The starting design is a 79-residue minibinder modelled against a PemK/MazF family toxin from a type II toxin-antitoxin system of Bacillaceae. It rests on the target mainly through helices 4 and 5 and the loop between them, with further contact near the start of helix 2. All structures and binding outcomes here are computed predictions, and none has been measured experimentally.

Target sequence: MYMNWGGDLMTYKHKRRSFLIKTEKILMESDSDDTLNFAEWTWKKAHLRYKEKDKYKNGSVYYRGIYWVHLGYNIGREQDKHRPVVVVRTEKNSPLCAIIPLTTQRLNDNLWYHIDLDGFDNTALVEHFRVISKDRIDYQMRKRGKYGKAGFEDMKKIKGEIKRMYASGI

Starting binder sequence: MSLVEVLKKLMRENKESPTYQSLGNDDAADEYAEKALKKLIDSGDYSEDALNDLFYQAGIPTEEDEEEFLKALEEYKNQ

A model of the two together, with the target as the first chain:
């Protein structure tokens, strides 16, 4: 028999535990290497959300800066994992920033929404433009001992392609 | 406004923002940033690397602040 006092709390905890058990079962039935990485991200995500939140609220994230970030484990063809990104929008009074993920796998592929960054072995995937919490940021990429930043001309190209893709005709 | 005055304005605005994190002695950081500007002006090296070093030292994190400084720099170069 369900008891009103304490019953809602016990039901909540049992439901939470039930979903964790269901999740583990799916992982056990899947490939081992990918499931390990998913489990590590699940722990890291909980840590960032509940134990280490707002770590960048008082720190600067720089426009054009290239940072390694935890995109996590996502769905389907979404960009995921620990990847470099370029910051295309940051504000002094926001815990959020806008980024474009980078890859080494698309150099010179001639797609209009892929911008090869001068001075880096990276291509910006403009179609994966996204807002993230600054708390996903791990550290800034270094290039020859200096903090990595995309050049002014590359940023012009990137902003132009964002406009072309998402704001054309406005 | 002079180029030095623009840099000081931008540095002050950044220190007053909710996302600013002091690394210790703000007076020493200001002095170091002003020396970096003097070095850039005296050398005439306005390359992206030199500008990136200045922006990092002075704490100029946003596109709008970079553009404000670059506009002031262009006016300085044309006087």
């Amino acid at each position: 028999m369900y008891m009103n006092w304490g019953g809602d709390l016990m039901t909540y905890k049992h439901k939470r535990r039930s979903f964790l058990i269901k999740t583990e079962k799916i992982l056990m039935e899947s490939d081992s290497d990918d499931t390990l990485n998913f489990a590590e991200w699940t722990w890291k995500k909980a840590h960032l959300r509940y134990k280490e939140k707002d770590k960048y609220k008082n720190g600067s994230v720089y426009y054009r800066g290239i940072y390694w970030v935890h995109l996590g484990y996502n769905i389907g063809r979404e960009q995921d994992k620990h990847r470099p990104v370029v910051v295309v929008r940051t504000e002094k009074n926001s815990p959020l920033c806008a980024i474009i993920p980078l890859t080494t796998q698309r150099l010179n592929d001639n797609l209009w929404y892929h911008i090869d960054l001068d001075g880096f072995d990276n291509t910006a995937l403009v179609e994966h433009f996204r807002v993230i919490s600054k708390d996903r940021i791990d550290y800034q990429m270094r290039k020859r001992g200096k903090y990595g930043k995309a050049g002014f001309e590359d940023m012009k190209k990137i902003k132009g392609e964002i406009k072309r893709m998402y704001a054309s005709g406005i | 406004m002079s180029l030095v005055e623009v840099l000081k304005k931008l540095m002050r605005e950044n220190k007053e923002s909710p996302t600013y994190q002091s690394l210790g002695n703000d007076d020493a950081a200001d002095e170091y940033a002003e020396k970096a500007l003097k070095k850039l002006i005296d050398s005439g090296d306005y390359s992206e690397d030199a500008l990136n070093d200045l922006f990092y030292q002075a704490g100029i994190p946003t596109e709008e602040d970079e553009e404000e400084f670059l506009k002031a720099l262009e006016e300085y170069k044309n006087q």

Helix 4 of the binder runs past target residues F152, R64, K146, Y147 and Y62, and the following loop pairs its backbone with that of target Y63. Acidic side chains on helix 5 form salt bridges with target R64, R89, K92, K149 and K159, while binder residues S17 to Q21 lie against the target loops bearing N58 and K92. Mutations always refer to binder positions, and each mutant is made from, and compared with, the best design so far.

The predicted effect of D53N, in helix 4, is roughly neutral for binding. D53 forms a salt bridge with target K146, whereas the uncharged asparagine keeps no steady contact. The bridge therefore seems to contribute little, and the starting design is retained.

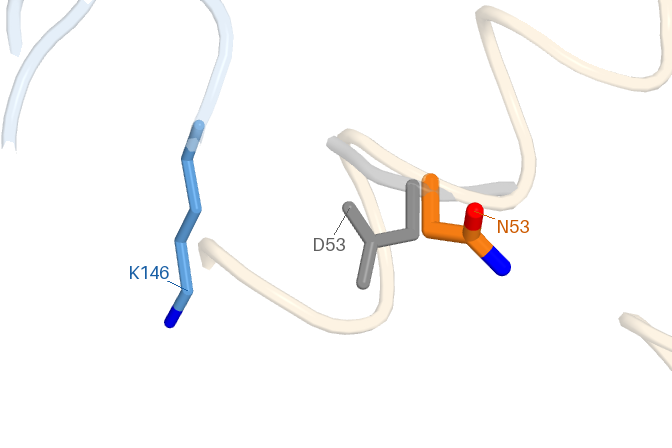
D53N beside target K146, with the old side chain in gray, the new one in orange and target residues in blue. Only one of the repeated predictions is pictured each time, with dashes for its possible hydrogen bonds; the text follows the consensus of the predictions, so the two can differ.

Predicted engagement of the target falls sharply with E48K. In helix 4, E48 packs against target G151 and F152 and hydrogen-bonds to the F152 backbone. The mutant cannot be placed reliably on the target. Lysine cannot accept a hydrogen bond as glutamate does, and it brings positive charge to an already basic surface; either could explain the loss.

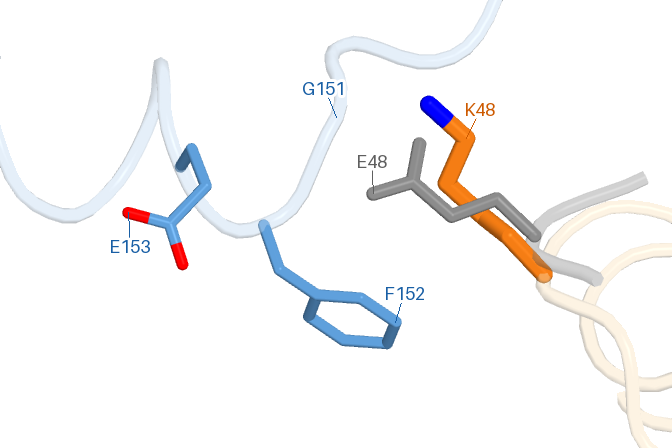
E48K with target G151, F152 and E153.

Together, P18A, T19P and N52D weaken the predicted interaction and leave the binding pose uncertain. Before mutation, P18 in helix 2 touches target N93, T19 hydrogen-bonds to the backbone of target K92, and N52 in helix 4 hydrogen-bonds to target R64. Proline removes a backbone NH and aspartate adds a charge, but the damage cannot be assigned to any one mutation.

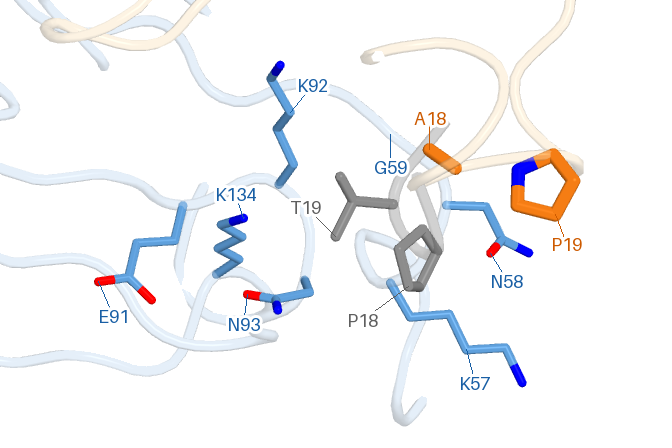
T19P and P18A laid onto the earlier design's pose, with nearby target residues including K57, K92 and N93.

In predicted binding, the E66N mutant is severely impaired. E66 reaches from helix 5 to form salt bridges with target R64 and K149, and with asparagine in its place no convincing pose emerges. The shorter, neutral side chain is probably a poor partner for these basic residues.

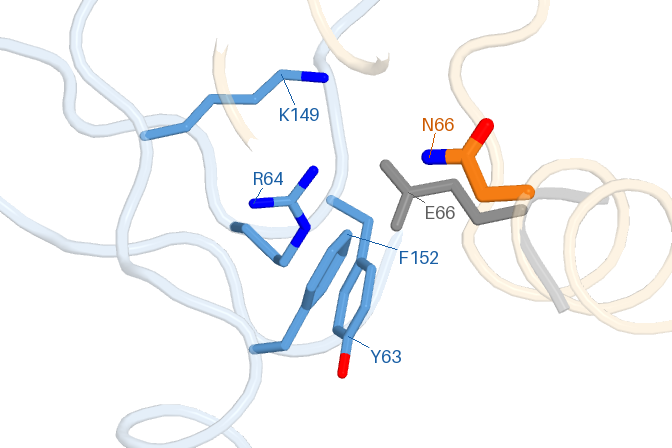
E66N laid onto the earlier design's pose, with target Y63, R64, K149 and F152.

For S17G, the prediction is improved binding. The loop serine packs against target K92, while glycine only grazes target Y62. Elsewhere, binder Y56 gains a backbone hydrogen bond with target Y62, and helix 2 gives up contacts with target N58, K92 and N93. Glycine's flexibility may let the binder settle differently, although this is an inference. The mutant becomes the best design so far.

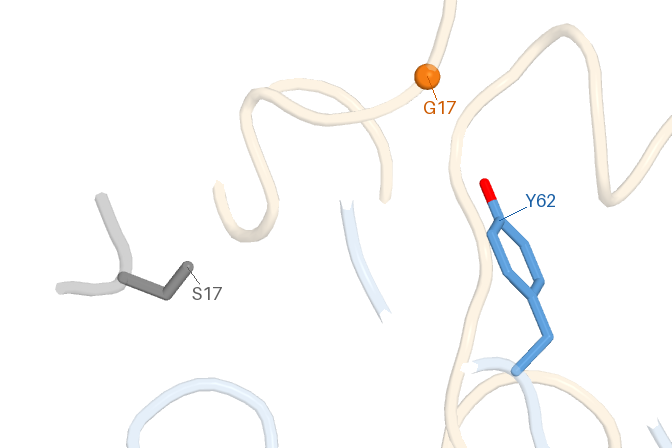
S17G near target Y62, with the old binder laid onto the new pose.

The predicted effect of P61D is favorable for binding. In the loop between helices 4 and 5, proline packs against target S60 and Y62 and pairs its backbone with target Y63. Aspartate preserves all of this and adds a hydrogen bond to target S60 and a salt bridge with target K92, plausibly the source of the gain. Binder E16 also pairs with that lysine, and binder E66 now packs on target Y63. P61D is carried forward alongside S17G.

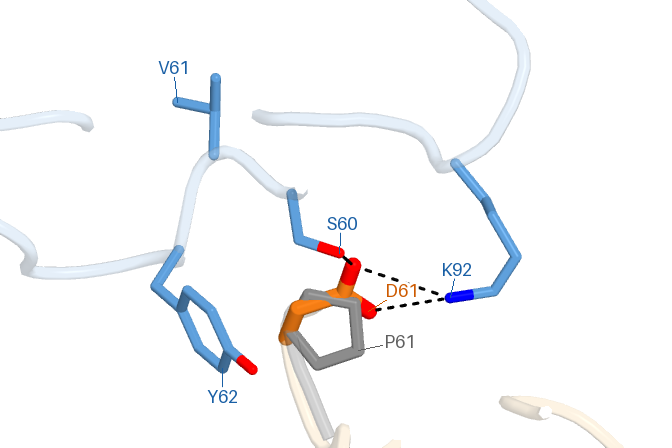
P61D with target S60, V61, Y62 and K92.

Modelled engagement of the target drops steeply with E64L. The helix 5 glutamate forms a salt bridge with target R89, and the leucine mutant has no dependable pose. A hydrophobic side chain cannot compensate the arginine's charge, which suggests that this pairing matters much more than the one at binder D53.

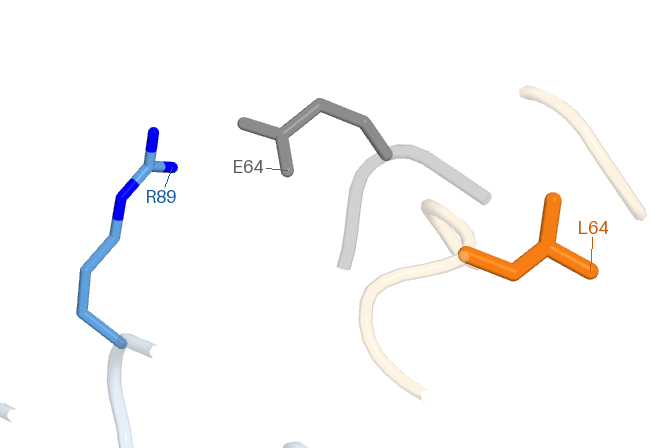
E64L laid onto the earlier design's pose, beside target R89.

E48N weakens the predicted interaction with the target. Asparagine still packs against target F152 but loses the glutamate's hydrogen bond to that residue's backbone and its contact with target G151. Around target K92, binder N14 and E16 lose polar contacts while D65 gains one. Taken with E48K, this suggests that position 48 needs a hydrogen-bond acceptor with sufficient reach, perhaps also a negative charge.

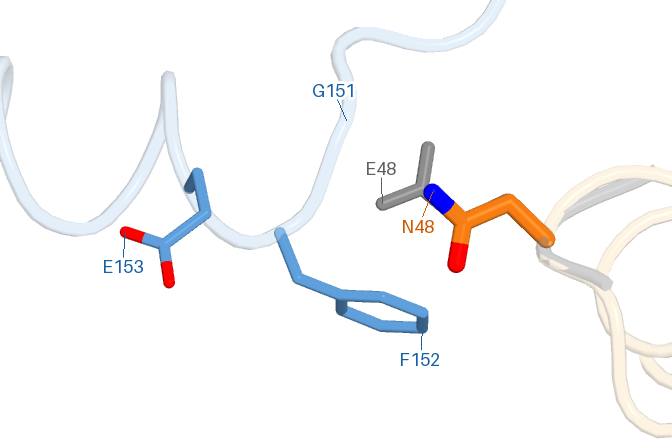
E48N with target G151, F152 and E153.

The mutant combining N14W, E16I and L51Y is impaired in predicted binding. In the loop after helix 1, N14 hydrogen-bonds to target K92 and E16 forms a salt bridge with it; tryptophan merely packs there, and isoleucine hardly reaches it. In helix 4, tyrosine lies against target F152 as leucine does. The lost polar contacts may be responsible, despite new ones to the lysine from binder T62 and D65, but the mutations are not separated here.

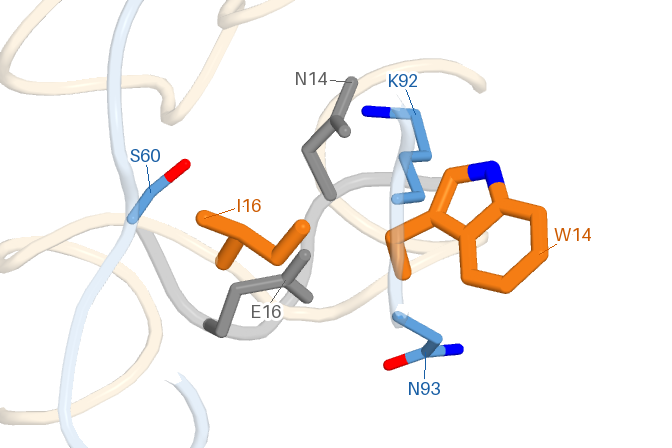
E16I and N14W with target S60, K92 and N93.

For D53E, predicted binding is essentially unaffected. The longer acid does not maintain the salt bridge with target K146, which pairs instead with binder D49, a helical turn away. As with D53N, direct contact from position 53 appears dispensable. The best design so far stays as it is.

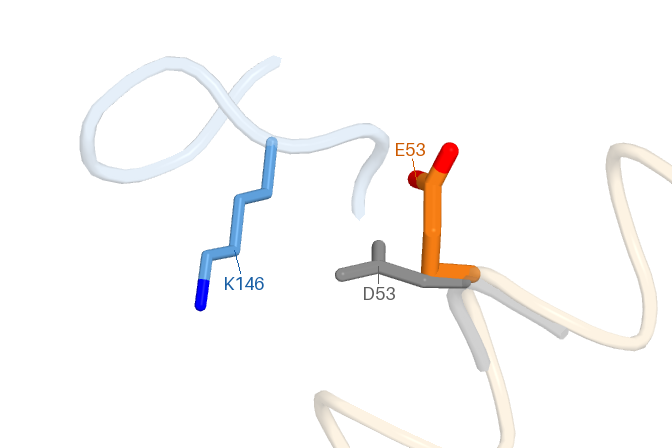
D53E beside target K146.

The predicted effect of E66A is strongly unfavorable for binding. Alanine is too small to reproduce the glutamate's packing on target Y63 and has no charge to offer target R64 or K149. As with E66N, the binder's placement becomes uncertain.

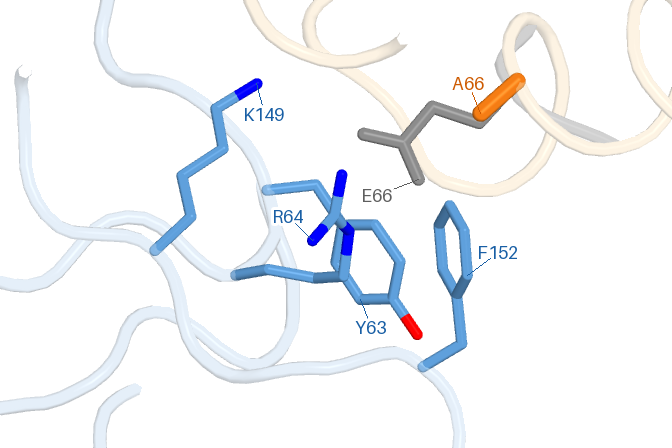
E66A laid onto the earlier design's pose, with target Y63, R64, K149 and F152.

Computed engagement of the target wanes with E66Q. Glutamine retains a hydrogen bond to target R64, but the salt bridges and the packing on target Y63 disappear. The penalty is smaller than for asparagine or alanine, suggesting that a long polar side chain supplies part of what this position needs and negative charge supplies the rest.

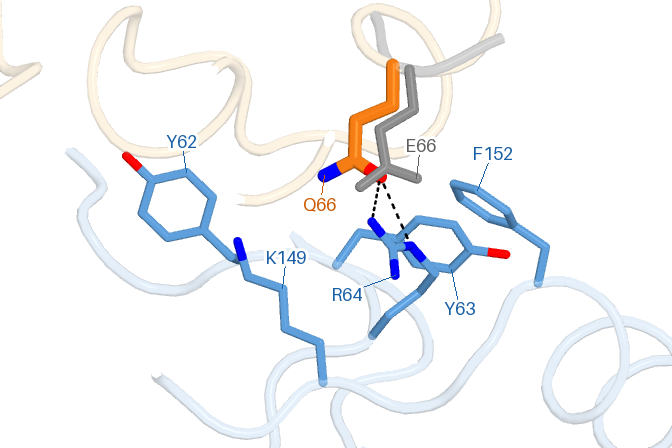
E66Q with target Y62, Y63, R64, K149 and F152.

N52Q greatly weakens the predicted interaction. Asparagine hydrogen-bonds to target R64 and packs against target K149, whereas glutamine touches both without making the hydrogen bond. The salt bridges from binder E16 to target K92 and from binder D53 to target K146 also go. The extra methylene probably misplaces the amide and disturbs the wider fit.

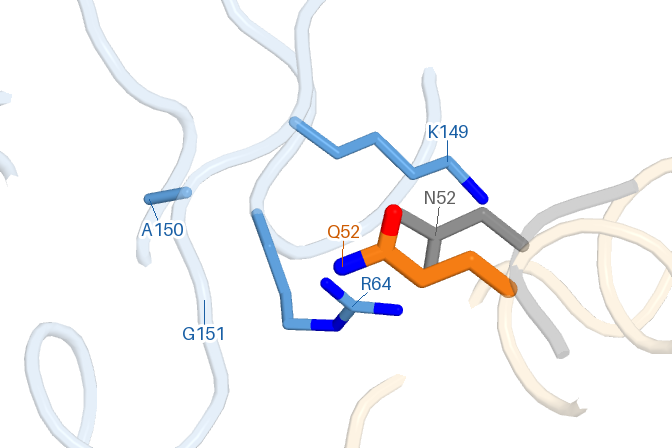
N52Q with target R64, K149, A150 and G151.

In modelled binding, the N14E mutant is impaired. Glutamate replaces the asparagine's hydrogen bond to target K92 with a salt bridge, and binder D65 gains one too. However, binder E16 loses its bridge to the same lysine, and binder Y56 loses its backbone hydrogen bond with target Y62. The added acid may simply compete for a lysine that already has partners.

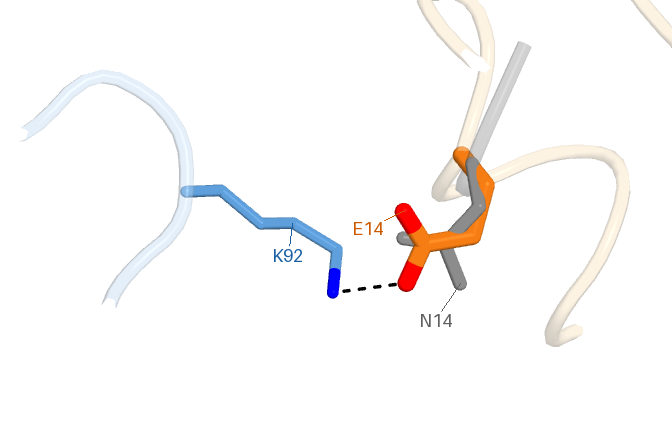
N14E beside target K92.

For E13Y, F55M and Y56H together, the prediction is improved binding. In helix 1, tyrosine packs against target K92, which glutamate only brushes. In helix 4, methionine trades the phenylalanine's packing on target F152 for light contact with target Y62, R64 and F152, while histidine preserves the tyrosine's backbone hydrogen bond and its packing on target Y62 and Y147.

Elsewhere, binder D49 gains contact with target K146, T62 with target E91, and E63 forms a salt bridge with target R89. Binder L51 leaves target F152, and E66 loses its bridge to target K149. The interface appears to readjust as a whole, and no single mutation can take the credit. All three are carried forward.

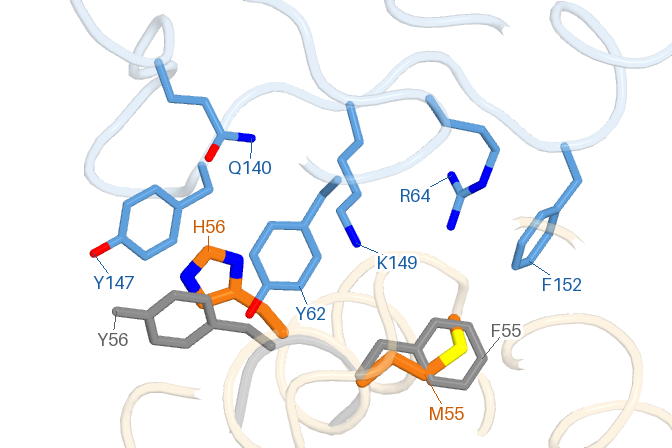
Y56H and F55M with target Y62, R64, Q140, Y147, K149 and F152.

The predicted effect of D49M is strongly unfavorable for binding. D49, in helix 4, packs against target K146, and the methionine mutant yields no reliable pose. Removing an acid beside a basic surface may contribute, but this modest contact does not explain so large a loss.

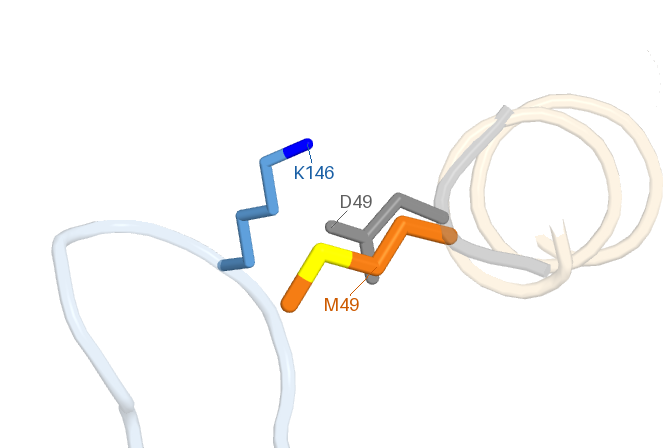
D49M laid onto the earlier design's pose, beside target K146.

The best design overall carries E13Y, S17G, F55M, Y56H and P61D. It is predicted to bind far better than the starting design, with a confidently modelled interface.

Final binder sequence: MSLVEVLKKLMRYNKEGPTYQSLGNDDAADEYAEKALKKLIDSGDYSEDALNDLMHQAGIDTEEDEEEFLKALEEYKNQ

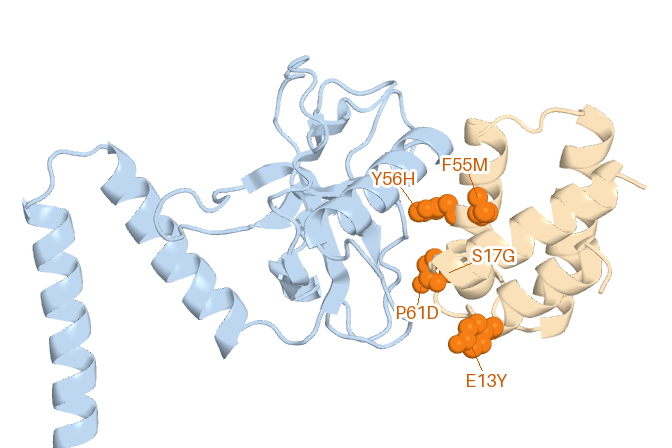
The final complex, with the target in pale blue, the binder in pale orange and side chains that differ from the start as orange spheres.

On this basic, partly aromatic surface, the predictions favor precisely placed acidic and polar side chains. Binder E64 pairs with target R89 and E66 with target R64, supported by E63 against target R89 and K159. Helix 4 is best served by glutamate at 48 to reach the backbone of target F152, asparagine at 52 to hydrogen-bond with target R64, and aspartate at 49 beside target K146. Position 53 tolerates both asparagine and glutamate.

The predictions also favor flexible glycine at binder position 17 and aspartate at 61, which keeps the backbone pairing with target Y63, although its bridge to target K92 is not a steady feature of the final interface. Packing comes from binder Y13 on target K92, L70 on target F152, and H56 on target Y62 and Y147, where tyrosine makes the same contacts. They disfavor neutralizing binder E64 or E66, reversing the charge or shortening the side chain at 48, lengthening it at 52, and placing methionine at 49. Extra negative charge is not automatically helpful, as N14E shows, so a new salt bridge must be weighed against the contacts it displaces.